How does a protein grip a surface where negative charges sit right beside greasy side chains? This site on the DUF1659 domain-containing protein from Anaerovibrio mixes acidic and hydrophobic residues along a helical stretch, with exposed backbone in a neighbouring loop. A binder has to cover the hydrophobic parts while compensating the polar groups for the water it displaces.

Target sequence: MAVLKSNETTSMKLQYITDNTDGKETYSTVTVSGISKAVSDADFAELAEGMASLQKFTLRNMTRLDSAKIVEE

The binder is a 122-residue nanobody, starting from: QVQLVESGGGVVQAGGSLRLSCAASGSTSRIRIMAWYRQAPGNVRRLVAAILVSSGFRNYEDSVRGRFTISRDNAENTVSLQMNSLKPEDTAIYYCNVLSSDGSGRPTDPSWGQGTQVTVSS

This is the structural model for those sequences.
Amino acid sequence: MAVLKSNETTSMKLQYITDNTDGKETYSTVTVSGISKAVSDADFAELAEGMASLQKFTLRNMTRLDSAKIVEE
Amino acid sequence: QVQLVESGGGVVQAGGSLRLSCAASGSTSRIRIMAWYRQAPGNVRRLVAAILVSSGFRNYEDSVRGRFTISRDNAENTVSLQMNSLKPEDTAIYYCNVLSSDGSGRPTDPSWGQGTQVTVSS
């Protein structure tokens, strides 16, 4: 009787500041799917900052999302 | 600055293979990430595969995982993309991309190749 993870995924959410008028910020979030679940947090951050540098908006937050289905076998 | 020269694109039938190559020259000592992006007509440029220089970590988008392999030759500053089991939806212009840092560790402007066309017919 084993409890296992299935359908494990890792995603990267990058939140950008797209406008700042008189201190009122507007945001946009881009989700990058298909990140290896084996990625270390250091490598995740390196990749996230690299992707953020490809566009003009300031990166406000990076978020790692790990998801899995729990199944009993 | 880093100059990038891509090669290896072409026309292939579904199920076939191609190997893309990208040679980096110029100021290559501070390269942090080497990557392949692709862009189909009417779509945005999307990450296909990346290799992080310091750790050697390789990332692949889901649709190519298990079919594509990114590799890097440190001595030649060349990044390659071996593309197996090609499908019509892999048809796109493929771009080599290099991200570097300056002497203080800040990212510099990215370098892009001119792109190489890959066309997969069924």

Numbering runs sequentially along each chain and follows no antibody scheme. All structures and changes in binding here are computed, not measured. In each round, a script makes two replacements in the incumbent, the best design so far.

## Round 1

If I introduce L52I+S55Y, does binding go down?

Prediction: Yes, it drops sharply. In the incumbent's CDR2, Leu52 rests against target Asp43 and Glu46, while Ser55 hydrogen-bonds to Asp43. The variant cannot be placed reliably, so its contacts are unknown. Isoleucine branches nearer the backbone and tyrosine is much larger than serine, so either might crowd this patch.

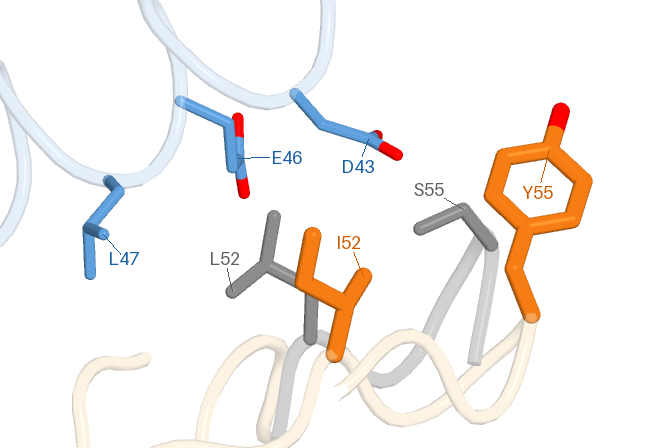
L52I+S55Y laid onto the incumbent's pose, with old side chains gray, new ones orange, and target Asp43, Glu46 and Leu47 blue. The close-ups each come from a single predicted structure, whose polar contacts are dashed; the text counts only contacts that most of the models share.

## Round 2

Does F57Q+L99S make this binder stickier to the target?

Prediction: No, far less sticky. Phe57 in CDR2 lies against target Ser36, Val39 and Asp43, and Leu99 in CDR3 covers target Gly50 and Leu54. Both become smaller and polar, and no dependable complex emerges. Losing hydrophobic surface in two places is a plausible cause.

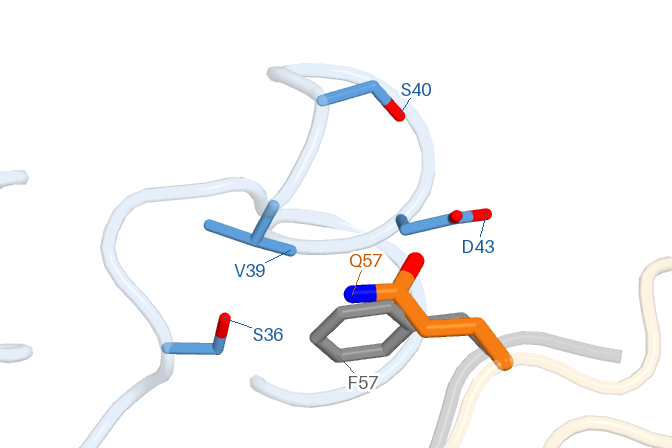
F57Q overlaid on the incumbent's pose, beside target Ser36, Val39, Ser40 and Asp43.

## Round 3

Can you tell me whether R32G+F57M improves or worsens binding?

Prediction: It worsens it greatly. Arg32 in CDR1 forms a salt bridge with target Glu46, which glycine cannot do. Methionine keeps binder position 57 hydrophobic but trades a flat ring for a flexible chain. With the variant's placement uncertain, either loss could be responsible.

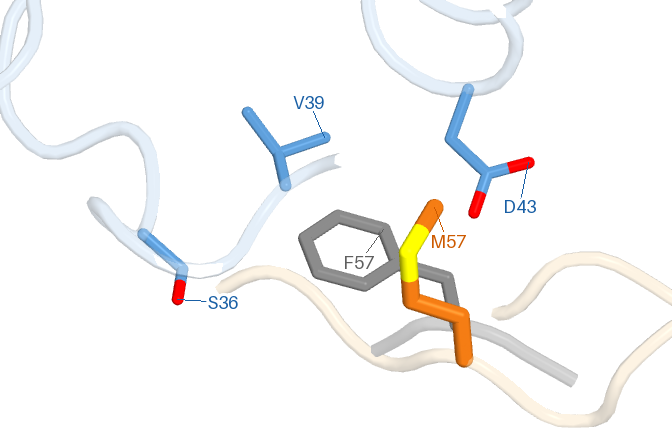
F57M superimposed on the incumbent's pose, near target Ser36, Val39 and Asp43.

## Round 4

Is L52N+S55N likely to be harmful to binding?

Prediction: Yes, likely very harmful. Asparagines could in principle donate hydrogen bonds to target Asp43 and Glu46, yet the variant finds no convincing fit. Perhaps the amides reproduce neither the packing of binder Leu52 nor the short hydrogen-bonding reach of Ser55.

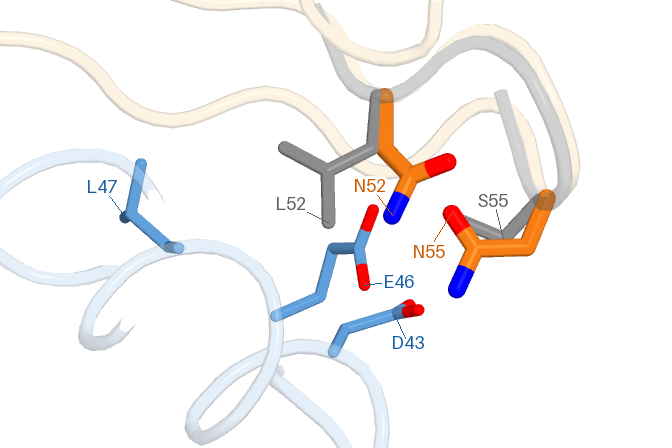
L52N+S55N laid onto the incumbent's pose, with target Asp43, Glu46 and Leu47.

## Round 5

Would you keep the I33L+S55D variant or drop it?

Prediction: Drop it; binding suffers badly. Ile33 in CDR1 leans on target Glu46, and leucine changes that side chain's shape. Aspartate puts a negative charge where binder Ser55 bonds to target Asp43. Repulsion is a reasonable suspicion, though there is no trustworthy pose to confirm it.

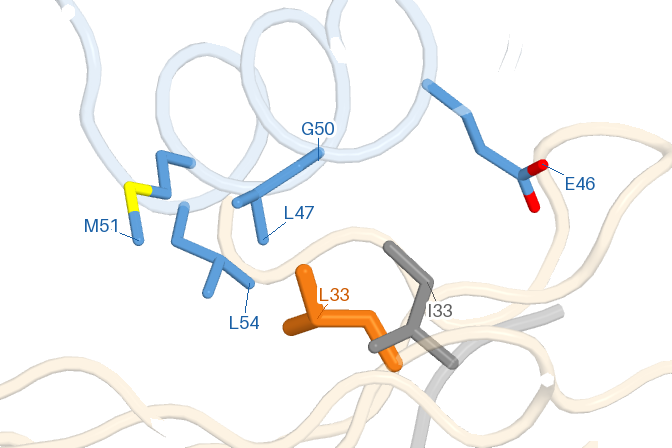
I33L with target Glu46, Leu47, Gly50, Met51 and Leu54.

## Round 6

What is the expected affinity change for A50D+P110L?

Prediction: A large decrease. Ala50 in CDR2 only grazes target Leu47, while Pro110 in CDR3 sits against target Leu54. The new contacts cannot be established. Aspartate may be costly to bury beside a leucine, and replacing proline with a longer side chain may disturb CDR3.

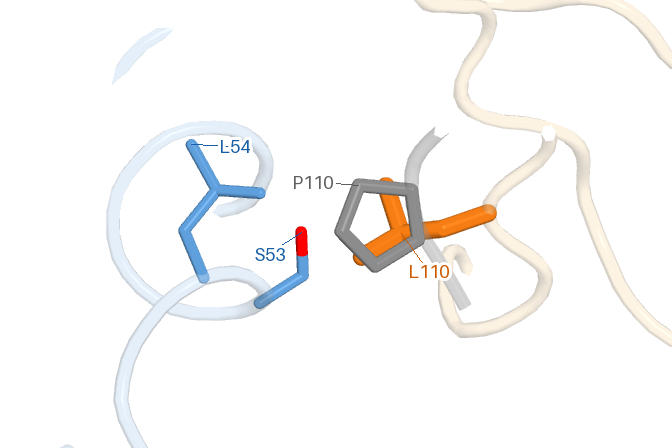
P110L beside target Ser53 and Leu54.

## Round 7

So if I introduce R106K+P110A, does binding go down?

Prediction: No, it goes up. In CDR3, Arg106 has no lasting target contact, whereas Lys106 brushes target Glu49. Ala110 touches target Leu54 more lightly than proline does. Elsewhere, binder Pro107 settles against target Glu46 and Glu49, and binder Asp62 trades contact with target Gly34 for a hydrogen bond to Ser33. Binder Asn59 loses its contacts with target Ile35 and Ser36.

The gain may come from CDR3 shifting, since the new side chains touch so little. Both replacements carry forward into the new incumbent.

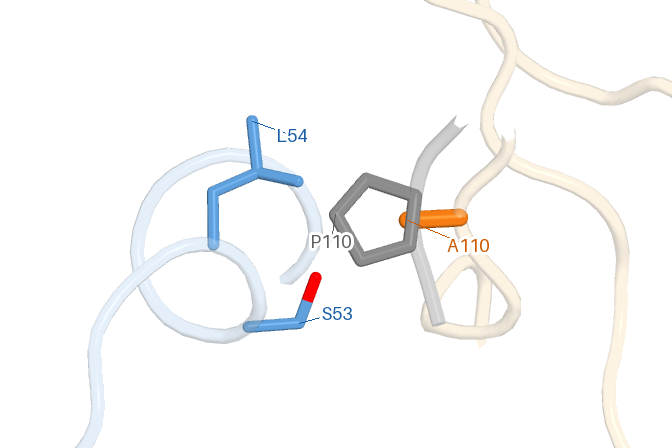
P110A beside target Ser53 and Leu54.

## Round 8

Does I33M+F57L make the binder stickier?

Prediction: No, much less sticky. Binder Met33 reaches target Leu47 and Gly50, giving up isoleucine's contact with Glu46, which binder Pro107 also leaves. Binder Leu57 retains target Val39 but misses Ser36 and Asp43. Hydrophobicity alone may be insufficient where phenylalanine spans loop and helix.

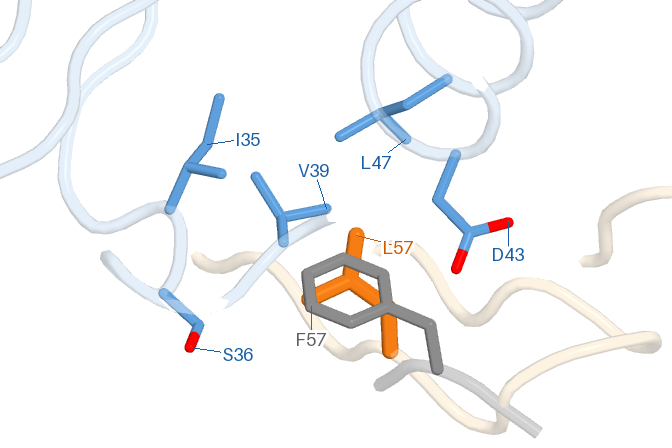
F57L among target Ile35, Ser36, Val39, Asp43 and Leu47.

## Round 9

Does L99Y+P107S improve or worsen binding to the target?

Prediction: It worsens it severely. Binder Tyr99 keeps target Gly50 and adds Glu49 and Ser53, but loses leucine's hold on Leu54. Binder Ser107 merely skims target Ser53, Leu54 and Gln55, in place of proline's packing against Glu46 and Glu49.

Other contacts reshuffle, including a new hydrogen bond from binder Ser54 to target Glu46. Such gains apparently cannot offset the disrupted CDR3 packing.

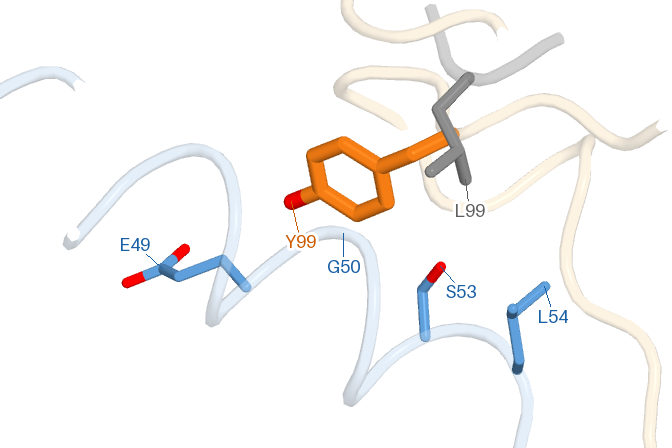
L99Y with target Glu49, Gly50, Ser53 and Leu54.

## Round 10

Is P107F+D109S likely to harm binding?

Prediction: No, it is likely beneficial. Binder Phe107 keeps proline's contacts with target Glu46 and Glu49 and extends over Gly50 and Ser53. Glycine leaves open helix surface that suits a flat ring. Binder position 109 makes no steady contact before or after, though removing its negative charge might help near an acidic site.

Binder Asn59 gains hydrogen bonds to the backbone of target Gly34 and Ser36 and meets Ile35 again, while binder Asp62, Arg65 and Thr108 each lose a contact. The ring is an appealing explanation, but its effect is not isolated. Both replacements join the incumbent.

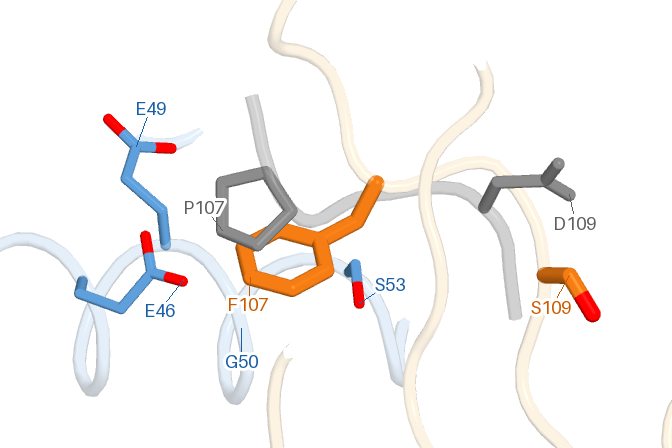
P107F+D109S with target Glu46, Glu49, Gly50 and Ser53.

## Round 11

Would you keep I33D+L99I or drop it?

Prediction: Drop it; binding suffers. Binder Asp33 still meets target Glu46, but now brings like charges together. Binder Ile99 only grazes target Gly50, Ser53 and Leu54, and binder Phe107 loses target Glu49 and Gly50. Repulsion and looser packing could both contribute.

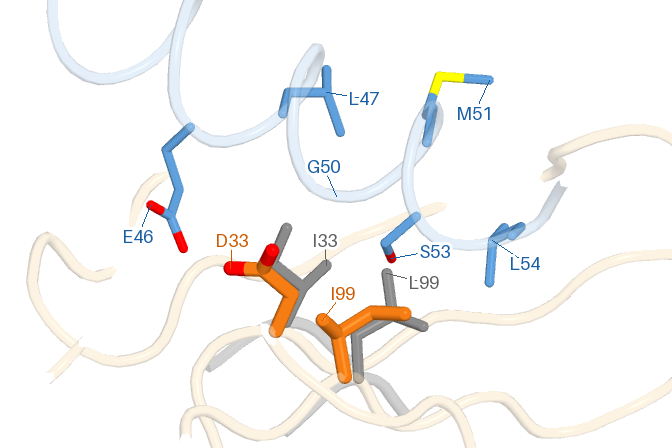
I33D+L99I with target Glu46, Leu47, Gly50, Met51, Ser53 and Leu54.

## Round 12

What affinity change is expected for N59T+L99I?

Prediction: A decrease. In CDR2, Thr59 keeps contact with target Leu47 but loses Ile35 and asparagine's hydrogen bonds to the Gly34 and Ser36 backbone. This time binder Ile99 retains target Gly50 and Leu54. That points tentatively to the missing amide, despite new loop contacts from binder Phe57, Asp62 and Arg65.

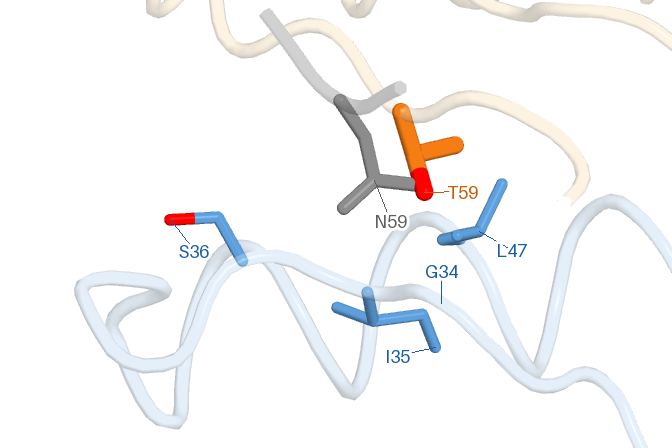
N59T beside target Gly34, Ile35, Ser36 and Leu47.

## Round 13

If I introduce I33H+A50Y, does binding fall?

Prediction: Yes, it falls. Binder His33 keeps contact with target Glu46, adds hydrogen bonds to its side chain and backbone, and reaches target Leu47. Binder Tyr50 presses on that same leucine, which alanine scarcely reaches.

However, binder Leu47, Asn59 and Trp112 lose target Met51, Leu47 and Leu54, respectively. The larger side chains may win local contacts while propping the hydrophobic surfaces apart.

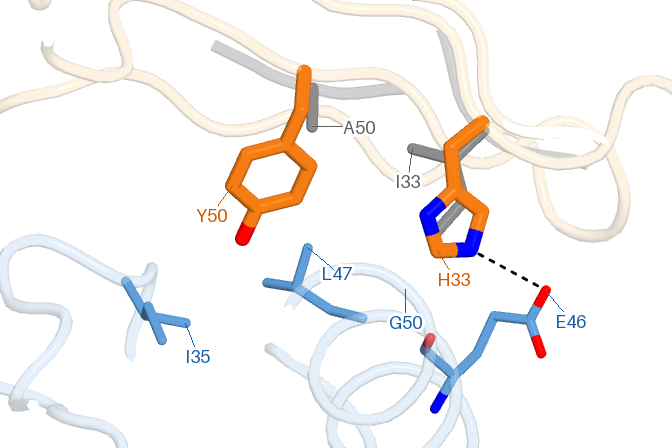
I33H+A50Y with target Ile35, Glu46, Leu47 and Gly50.

## Round 14

Does L52Y+F107N make the nanobody stickier?

Prediction: No, far less sticky. Tyrosine adds bulk where binder Leu52 fits against target Asp43 and Glu46, and asparagine removes the binder's ring over target Gly50 and its neighbours. No reliable arrangement emerges, so crowding and lost coverage remain conjectures.

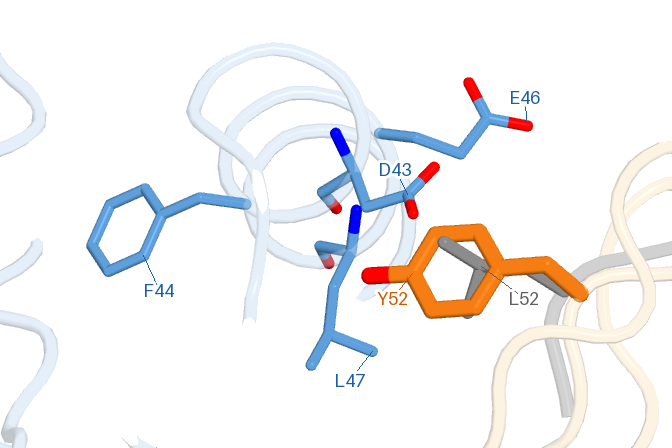
L52Y overlaid on the incumbent's pose, near target Asp43, Phe44, Glu46 and Leu47.

## Round 15

Can you tell me whether R32P+L52F improves or worsens binding?

Prediction: It worsens it greatly. Proline cannot maintain binder Arg32's salt bridge to target Glu46 and may distort CDR1. Phenylalanine again puts a ring in the space that binder Leu52 occupies. The variant's placement is too uncertain to distinguish these effects.

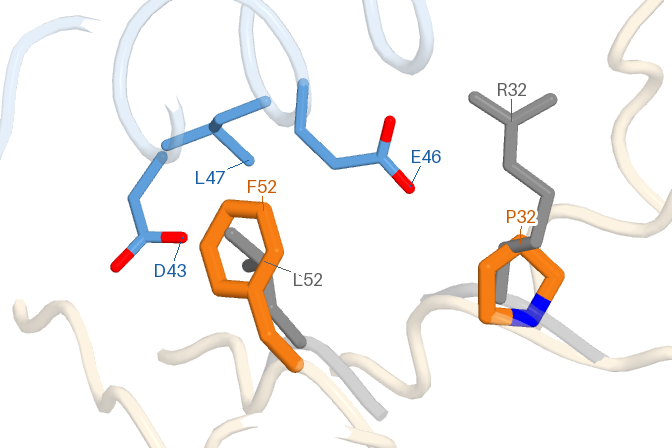
R32P+L52F superimposed on the incumbent's pose, with target Asp43, Glu46 and Leu47.

## Round 16

Is F57R+L99F likely to be harmful to binding?

Prediction: Yes, likely very harmful. Arginine might seem suited to target Asp43, but it sacrifices the ring that also covers Ser36 and Val39. Phenylalanine may be too bulky where binder Leu99 meets target Gly50 and Leu54. No credible pose is available to test either idea.

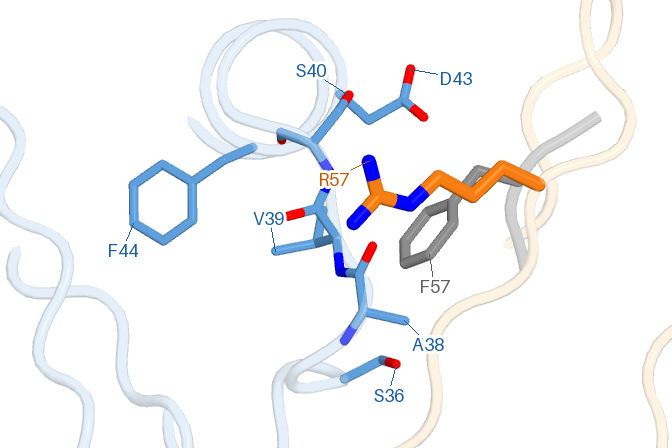
F57R laid onto the incumbent's pose, among target residues including Ser36, Val39 and Asp43.

## Which design comes out best?

The round 10 design, carrying R106K+P107F+D109S+P110A, is predicted to bind far better than the start. Confidence in its modelled interface is moderate.

Final sequence: QVQLVESGGGVVQAGGSLRLSCAASGSTSRIRIMAWYRQAPGNVRRLVAAILVSSGFRNYEDSVRGRFTISRDNAENTVSLQMNSLKPEDTAIYYCNVLSSDGSGKFTSASWGQGTQVTVSS

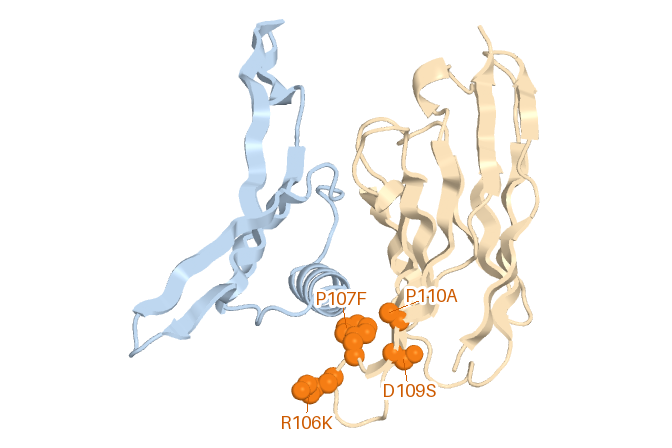
The whole final complex, with the target pale blue, the binder pale orange and side chains that differ from the start as orange spheres.

## What does this target want from a binder?

Because replacements come in pairs, preferences at single positions are inferences. Along the target helix, the predictions favor a broad ring at binder position 107, over target Gly50, and leucine at binder position 99, against target Leu54. Lys106, Ser109 and Ala110 accompany them in CDR3, while framework Leu47 and Trp112 cover target Met51 and Leu54.

Around target Asp43 and Glu46, the predictions favor keeping the binder's positive Arg32, small hydrogen-bonding Ser55, and aliphatic Ile33 and Leu52. Toward the target loop, they favor the binder's aromatic Phe57 and the backbone-binding amide of Asn59, supported by framework Asp62 and Arg65.

They disfavor variants with aspartate at binder positions 33, 50 or 55, rings at 50, 52, 55 or 99, or no ring at 57. Extra hydrogen bonds bring no predicted gain in variants that also give up hydrophobic packing on the helix.